Client: My target is a bacterial addiction module toxin of the HicA family: MTQLPLLSGREIIKTLARAGYYEVRQRGSHIRLRHKTRRPVTVPNYPTVSRGLLSKILRETEITVAEFADLL

The starting antibody Fv is: VH: QVQLVQSGAEVKKPGASVKVSCKASGYTFTNYIINWMRQAPGQGLEWMGWILFEDGSATYADKFQGRVTFTLDTSISTAYMELSRLRSDDTAVYYCARLFGKGNSKALDYWGQGTLVTVSS VL: DVVMTQSPLSLPVTLGQPASISCRSSQSLRFKKGYIRLHWYLQKPGQSPQLLIYLVSKRYSGVPDRFSGSGSGTDFTLKISRVEAEDVGVYYCMQAMFAPLTFGQGTKLEIK

Predicted structure:
Amino acid sequence: MTQLPLLSGREIIKTLARAGYYEVRQRGSHIRLRHKTRRPVTVPNYPTVSRGLLSKILRETEITVAEFADLL
Amino acid sequence: QVQLVQSGAEVKKPGASVKVSCKASGYTFTNYIINWMRQAPGQGLEWMGWILFEDGSATYADKFQGRVTFTLDTSISTAYMELSRLRSDDTAVYYCARLFGKGNSKALDYWGQGTLVTVSS
Amino acid sequence: DVVMTQSPLSLPVTLGQPASISCRSSQSLRFKKGYIRLHWYLQKPGQSPQLLIYLVSKRYSGVPDRFSGSGSGTDFTLKISRVEAEDVGVYYCMQAMFAPLTFGQGTKLEIK
Repeated sequence: MTQLPLLSGREIIKTLARAGYYEVRQRGSHIRLRHKTRRPVTVPNYPTVSRGLLSKILRETEITVAEFADLL
Repeated sequence: QVQLVQSGAEVKKPGASVKVSCKASGYTFTNYIINWMRQAPGQGLEWMGWILFEDGSATYADKFQGRVTFTLDTSISTAYMELSRLRSDDTAVYYCARLFGKGNSKALDYWGQGTLVTVSS
Repeated sequence: DVVMTQSPLSLPVTLGQPASISCRSSQSLRFKKGYIRLHWYLQKPGQSPQLLIYLVSKRYSGVPDRFSGSGSGTDFTLKISRVEAEDVGVYYCMQAMFAPLTFGQGTKLEIK
């Protein structure tokens, strides 16, 4: 199983952008992203995003850990 | 000037709980993280986890999951660490430290002075 | 968990002489083209740890230039070009690439 490093919200958003996500709005620290065919997702722009929250984001986007690691 | 000031030393019996405070003062950054470490006598440093000031979310090292709780009182810029069901091998100096903001380094630049917690019967 | 292994654990040094401390990680700290989050701390007797070197080789503010860091992948080194009395203490490496954050065992530097 691929282990991901500690990531900031900005790093996650940048990686999701490489998967075709784009920012549509920001509400406080939370950034809403959309995709042409995938489910929308919200990413908090925290300096460090917890492992559990990243797992939730990957589940909502239906991106595997391995796919996400390849896009980093 | 950034400063982290911790509460004073504690002596506890096995089975009790201890709550250590860590007050941040000086220039306060939005979205910073307080980390908690401990150091048993004559031993090295051990990371216990962190808490994010922005939303109070905490991450705990697996070893402490279920026994440690991090909380905040943002109105007084204070983080707390509570460790329950204390054992003699919990005797240690407990430190809080701030995440260094430069270059996404996740280094720890400011440390509290430490709080000695002694667990003895 | 990433295990950080320091060598030596005890380092007696003659005042004015160089010192070198090794830190090895159980897995590579390089992930893609990102930063290597390997840091060095000094804990002087009776004090809290203080940051010396961050991101392998960058000196923290106020740290004398006799301290330098280097390395890559799994092998990292802290060097002190000329040891001074104020350098006495325990040196720790720490990785912050992966949770949990992990420290080396420490290297106790003493003047002999």

Where do they meet?

Consultant: The site includes the target's N-terminal loop from Gln3 to Ser8, the helix carrying Arg10 and Glu11, the Tyr46–Thr48 loop and the C-terminal Leu72. VL mainly covers the two termini, and VH the Tyr46 loop. Numbering is sequential along each chain, and residues without a VH or VL label belong to the target. All structures and binding effects here are computed, not measured.

Client: What does VH I33T with VL R37M do? VH Ile33 rests on Pro47, while VL Arg37 hydrogen-bonds to the Leu6 backbone and forms a salt bridge with Glu11.

Consultant: Predicted binding is weaker, and no reliable pose emerges. Methionine cannot replace arginine's polar bonds, though either substitution could be responsible.

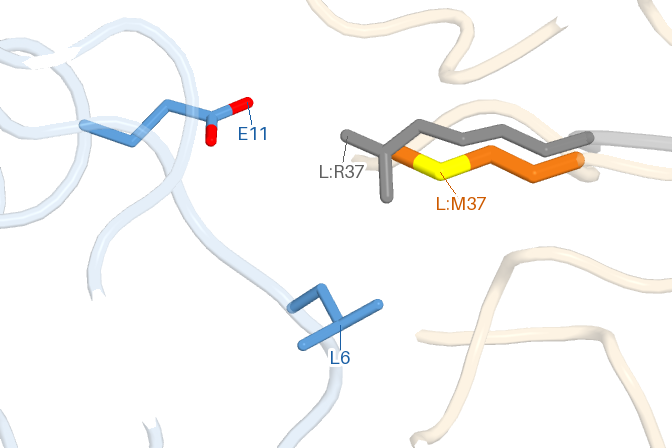
VL R37M beside Leu6 and Glu11, with the old side chain gray, the new one orange and target residues blue. Dashes in these pictures mark polar contacts in a single prediction; a bond that most other predictions lack is treated as absent in the text.

Client: And VL R37L alone, at those same Leu6 and Glu11 contacts?

Consultant: Again predicted binding is weaker, with an uncertain pose. Leucine's side chain has neither charge nor hydrogen-bond donors, which probably explains the loss.

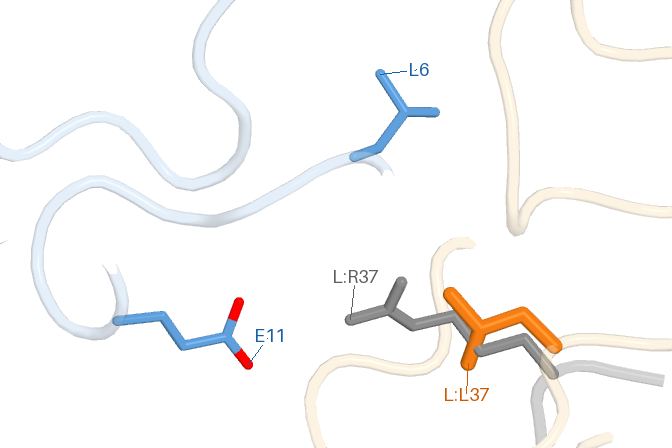
VL R37L beside Leu6 and Glu11.

Client: Next is VH L99Y/K106Y with VL K32A. VH Lys106 lies against Leu6 and hydrogen-bonds to Thr48 and the Pro47 backbone. VH Leu99 grazes Thr48, and VL Lys32 skims Ala69, Asp70 and Leu72.

Consultant: Predicted binding is about the same, so the start remains the working design. VH Tyr106 preserves the Leu6 contact and both hydrogen bonds, apparently standing in for lysine. VH Tyr99 finds no lasting contact, and VL Ala32 meets Leu72.

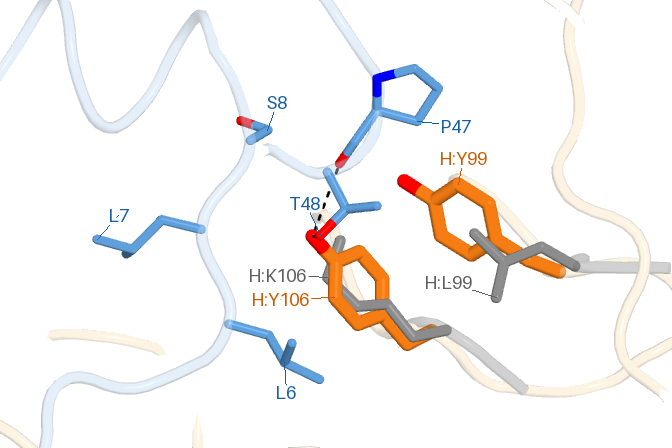
VH L99Y/K106Y near Leu6, Pro47 and Thr48.

Client: What about VH E54S/D55I with VL R37K? Both VH residues lean on Tyr46, VH Asp55 also hydrogen-bonds to it, and VL Arg37 holds Leu6 and Glu11.

Consultant: Predicted binding is far weaker, without a dependable pose. Lysine keeps the charge but may lack arginine's reach and bonding geometry. Disturbing the Tyr46 contacts could matter just as much.

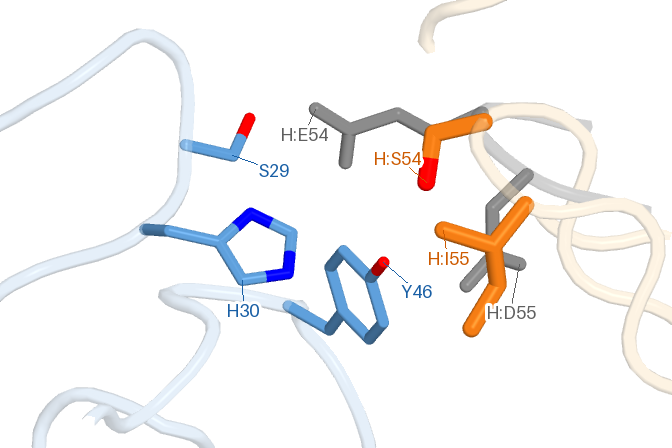
VH E54S/D55I laid onto the earlier design's pose, near Ser29, His30 and Tyr46.

Client: How does VL R37W fare at the Leu6 and Glu11 contacts?

Consultant: It gives weaker predicted binding, and the pose is unresolved. Bulk seems to be no replacement for arginine's pairing with both a backbone and an acid.

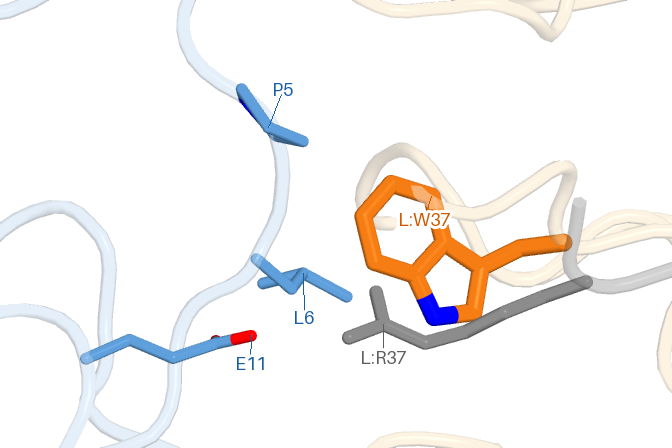
VL R37W near Pro5, Leu6 and Glu11.

Client: Then comes VL G34L, in CDR-L1, where the glycine has no consistent target contact.

Consultant: Predicted binding is stronger, and this becomes the working design. VL Leu34 settles against Pro5, and VL Phe31 gains Ala69, although VL Gln27 loses its hydrogen bond to Gln3. Covering the nonpolar proline ring is the likely benefit.

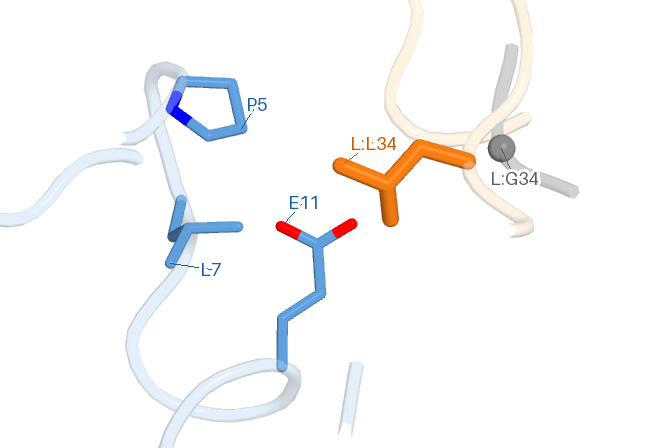
VL G34L near Pro5, Leu7 and Glu11.

Client: What of VH N104D/K106M, in CDR-H3? VH Asn104 hydrogen-bonds to Glu11. VH Lys106 now touches Leu6 and Thr48 and bonds to the Pro47 backbone.

Consultant: The pair makes predicted binding stronger and is carried forward. VH Asp104 hydrogen-bonds to Ser8 and forms a salt bridge with Arg10, despite sitting near the similarly charged Glu11. VH Met106 lies across Leu6, Leu7, Ser8 and Thr48. VL Leu34 also reaches Leu7 and Glu11, and VL Ala99 meets Leu6. Charge pairing and nonpolar packing may both contribute, but this step cannot separate them.

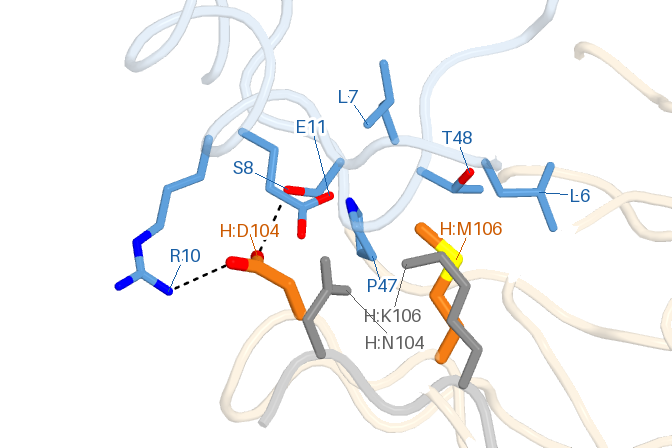
VH N104D/K106M among Leu6, Leu7, Ser8, Arg10, Glu11 and Thr48.

Client: And VH I33V with VL F31Y/F98Y? VH Ile33 touches Pro47 and Thr48, VL Phe31 touches Pro5 and Leu72, and VL Phe98 covers Gln3 through Pro5.

Consultant: Stronger predicted binding brings all three into the working design. VL Tyr31 adds Leu4, while the other two keep their partners. The fit may be subtly better, but the contacts do not establish which substitution helps.

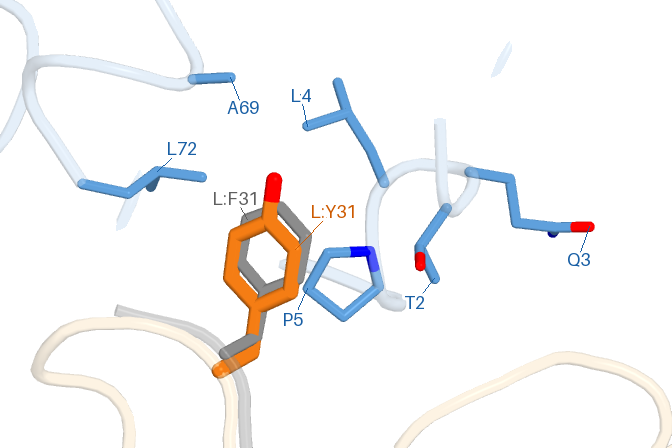
VL F31Y near Leu4, Pro5 and Leu72.

Client: Suppose VL Y31F/Y98F reverses those tyrosines along the target's N-terminal loop, while VH L52S replaces a leucine resting on Tyr46?

Consultant: Predicted binding hardly moves, and the working design stays. VL Phe31 gives up Leu4, VH Ser52 loses Tyr46, and VH Val33 loses Thr48. This suggests that neither the tyrosine hydroxyls nor that leucine is essential.

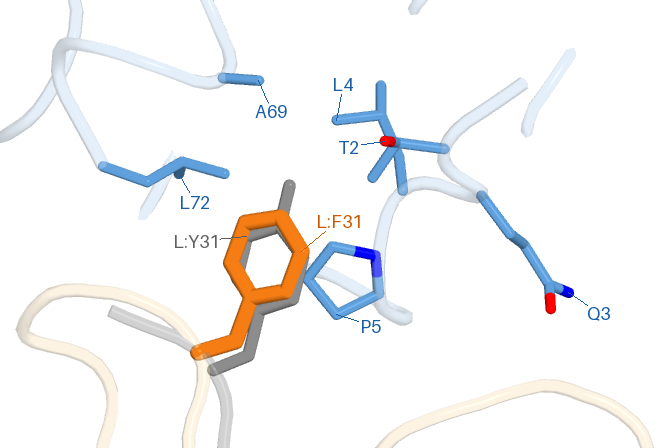
VL Y31F near Leu4, Pro5 and Leu72.

Client: What happens with VH L52D/L99D? The first leucine contacts Tyr46, and the second only brushes Pro47.

Consultant: Predicted binding becomes much weaker. VH Asp52 still meets Tyr46 and VH Asp99 stays marginal, but contacts elsewhere with Thr48, Leu72 and Glu11 disappear. Partly burying acids without positive partners may be the cost.

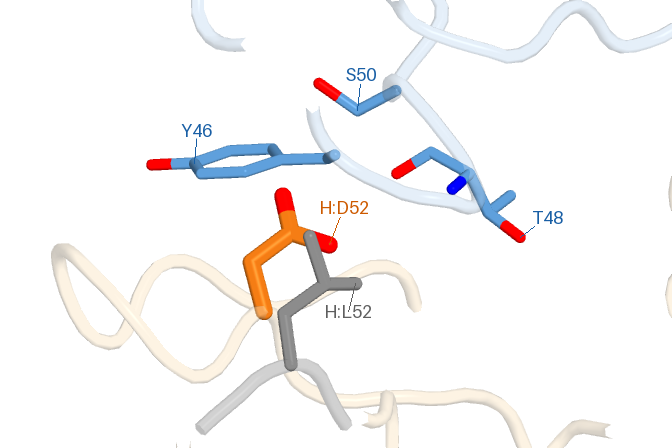
VH L52D near Tyr46, Thr48 and Ser50.

Client: How about VH V33T/L99W/M106Q? VH Val33 sits on Pro47 and Thr48, VH Leu99 grazes Pro47, and VH Met106 contacts Leu6, Leu7 and Thr48.

Consultant: The result is far weaker predicted binding. VH Gln106 hydrogen-bonds to Thr48 and the Pro47 backbone but abandons the leucines, while VH Thr33 and VH Trp99 scarcely reach the target. The new bonds probably cannot repay the combined loss of packing.

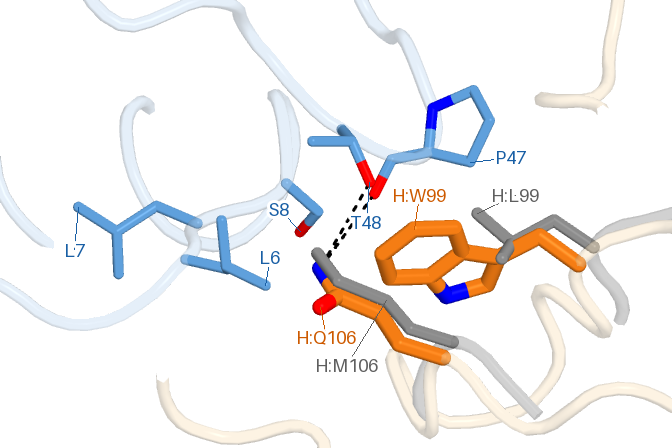
VH L99W/M106Q near Leu6, Leu7, Pro47 and Thr48.

Client: Now take VH V33Y/G103Y with VL K32M. VH Val33 contacts Pro47 and Thr48, VH Gly103 brushes Arg10, and VL Lys32 rests on Leu72.

Consultant: Predicted binding is much weaker. VH Tyr33 adds a hydrogen bond to the Thr48 backbone and VL Met32 adds Asp70, but VH Tyr103 has no stable partner. VH Asp55 loses Tyr46 and VH Met106 loses Leu7, so the larger rings may displace their neighbors.

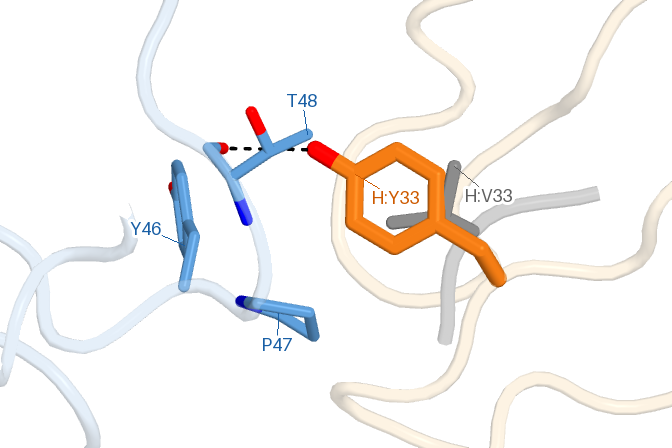
VH V33Y beside Tyr46, Pro47 and Thr48.

Client: What does VL M97H do? That CDR-L3 methionine shares a backbone-to-backbone hydrogen bond with Leu6.

Consultant: It leaves predicted binding weaker. VL His97 keeps the bond and adds Pro5, so the contacts do not explain the loss.

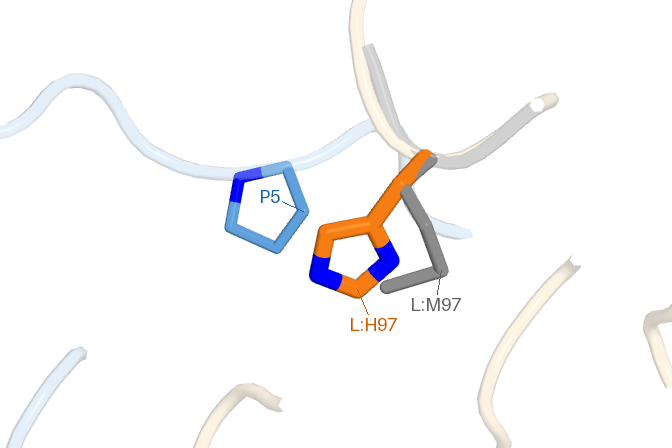
VL M97H beside Pro5.

Client: And VH L52V, where the CDR-H2 leucine leans on Tyr46?

Consultant: Predicted binding is essentially unchanged, so leucine stays. Valine still reaches Tyr46, and VH Leu99 picks up Thr48. A smaller nonpolar group appears sufficient.

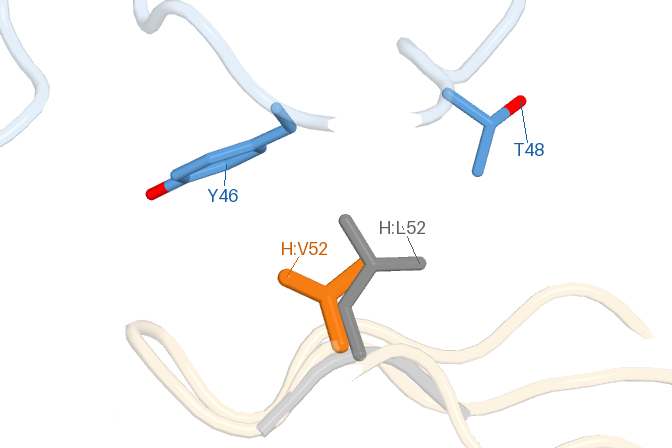
VH L52V near Tyr46 and Thr48.

Client: Consider VH E54I/D104W with VL Y98M. VH Glu54 touches Tyr46, VH Asp104 bonds to Ser8 and Arg10, and VL Tyr98 covers Gln3 through Pro5.

Consultant: Here predicted binding is weaker. All three keep their packing partners, but VH Trp104 lacks the hydrogen bond and salt bridge, and VH Val33 loses Thr48. The missing polar bonds are a plausible cause, though not an isolated one.

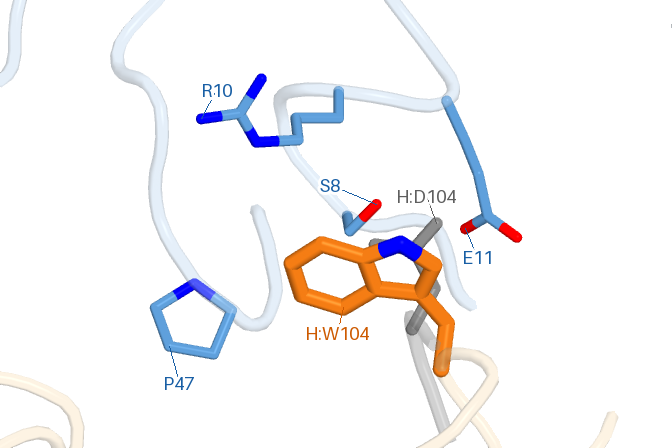
VH D104W near Ser8, Arg10 and Glu11.

Client: What about VL Y31R, replacing the ring against Leu4, Pro5 and Leu72?

Consultant: Predicted binding stays about level, and tyrosine is retained. VL Arg31 trades that packing for a hydrogen bond to the Ala69 backbone, which may compensate. Nearby, VL Lys33 gains Arg18 while VL Lys32 loses Leu72.

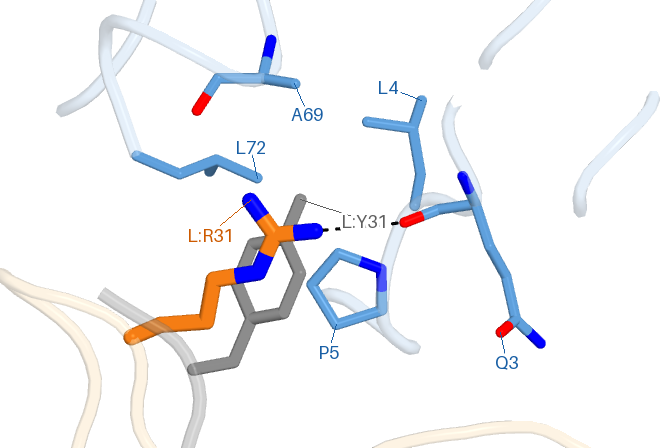
VL Y31R near Leu4, Pro5, Ala69 and Leu72.

Client: Which design is best overall?

Consultant: The one carrying VH I33V/N104D/K106M and VL F31Y/G34L/F98Y. Its predicted binding is far stronger than the start's, and its interface is confidently modelled. Its sequence is: VH: QVQLVQSGAEVKKPGASVKVSCKASGYTFTNYVINWMRQAPGQGLEWMGWILFEDGSATYADKFQGRVTFTLDTSISTAYMELSRLRSDDTAVYYCARLFGKGDSMALDYWGQGTLVTVSS VL: DVVMTQSPLSLPVTLGQPASISCRSSQSLRYKKLYIRLHWYLQKPGQSPQLLIYLVSKRYSGVPDRFSGSGSGTDFTLKISRVEAEDVGVYYCMQAMYAPLTFGQGTKLEIK

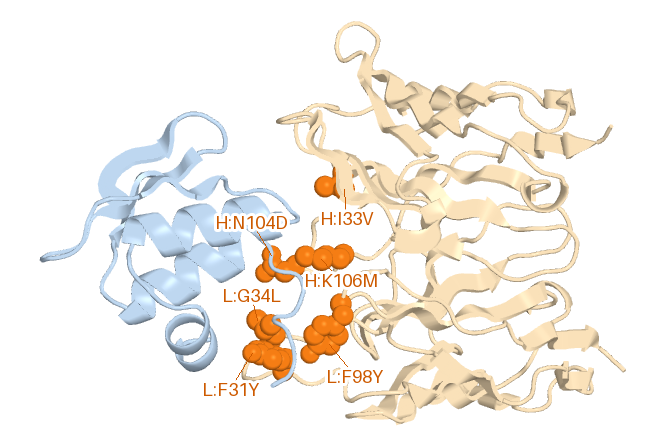
The whole final complex, with the target pale blue, the binder pale orange and side chains that differ from the start as orange spheres.

Client: So what does this target want from a binder?

Consultant: The predictions favor nonpolar cover over the target's N-terminal loop, flanked by matched charges. The best-isolated evidence supports leucine at VL 34, over Pro5, and arginine at VL 37, holding Glu11 and the Leu6 backbone. Methionine is also preferred to histidine at VL 97.

Combined substitutions point to aspartate at VH 104 for Ser8 and Arg10, methionine at VH 106 for Leu6 and Leu7, a compact nonpolar residue at VH 33 for Pro47, and an aromatic ring at VL 98. VH Trp50 covers Leu6 and Thr48 but is never varied. VL 31 and VH 52 allow some latitude.

The predictions argue against replacing VL Arg37, placing acids at VH 52 and 99 together, crowding the VH loops with large rings, or giving up the packing at VH 33 and 106 for polar side chains.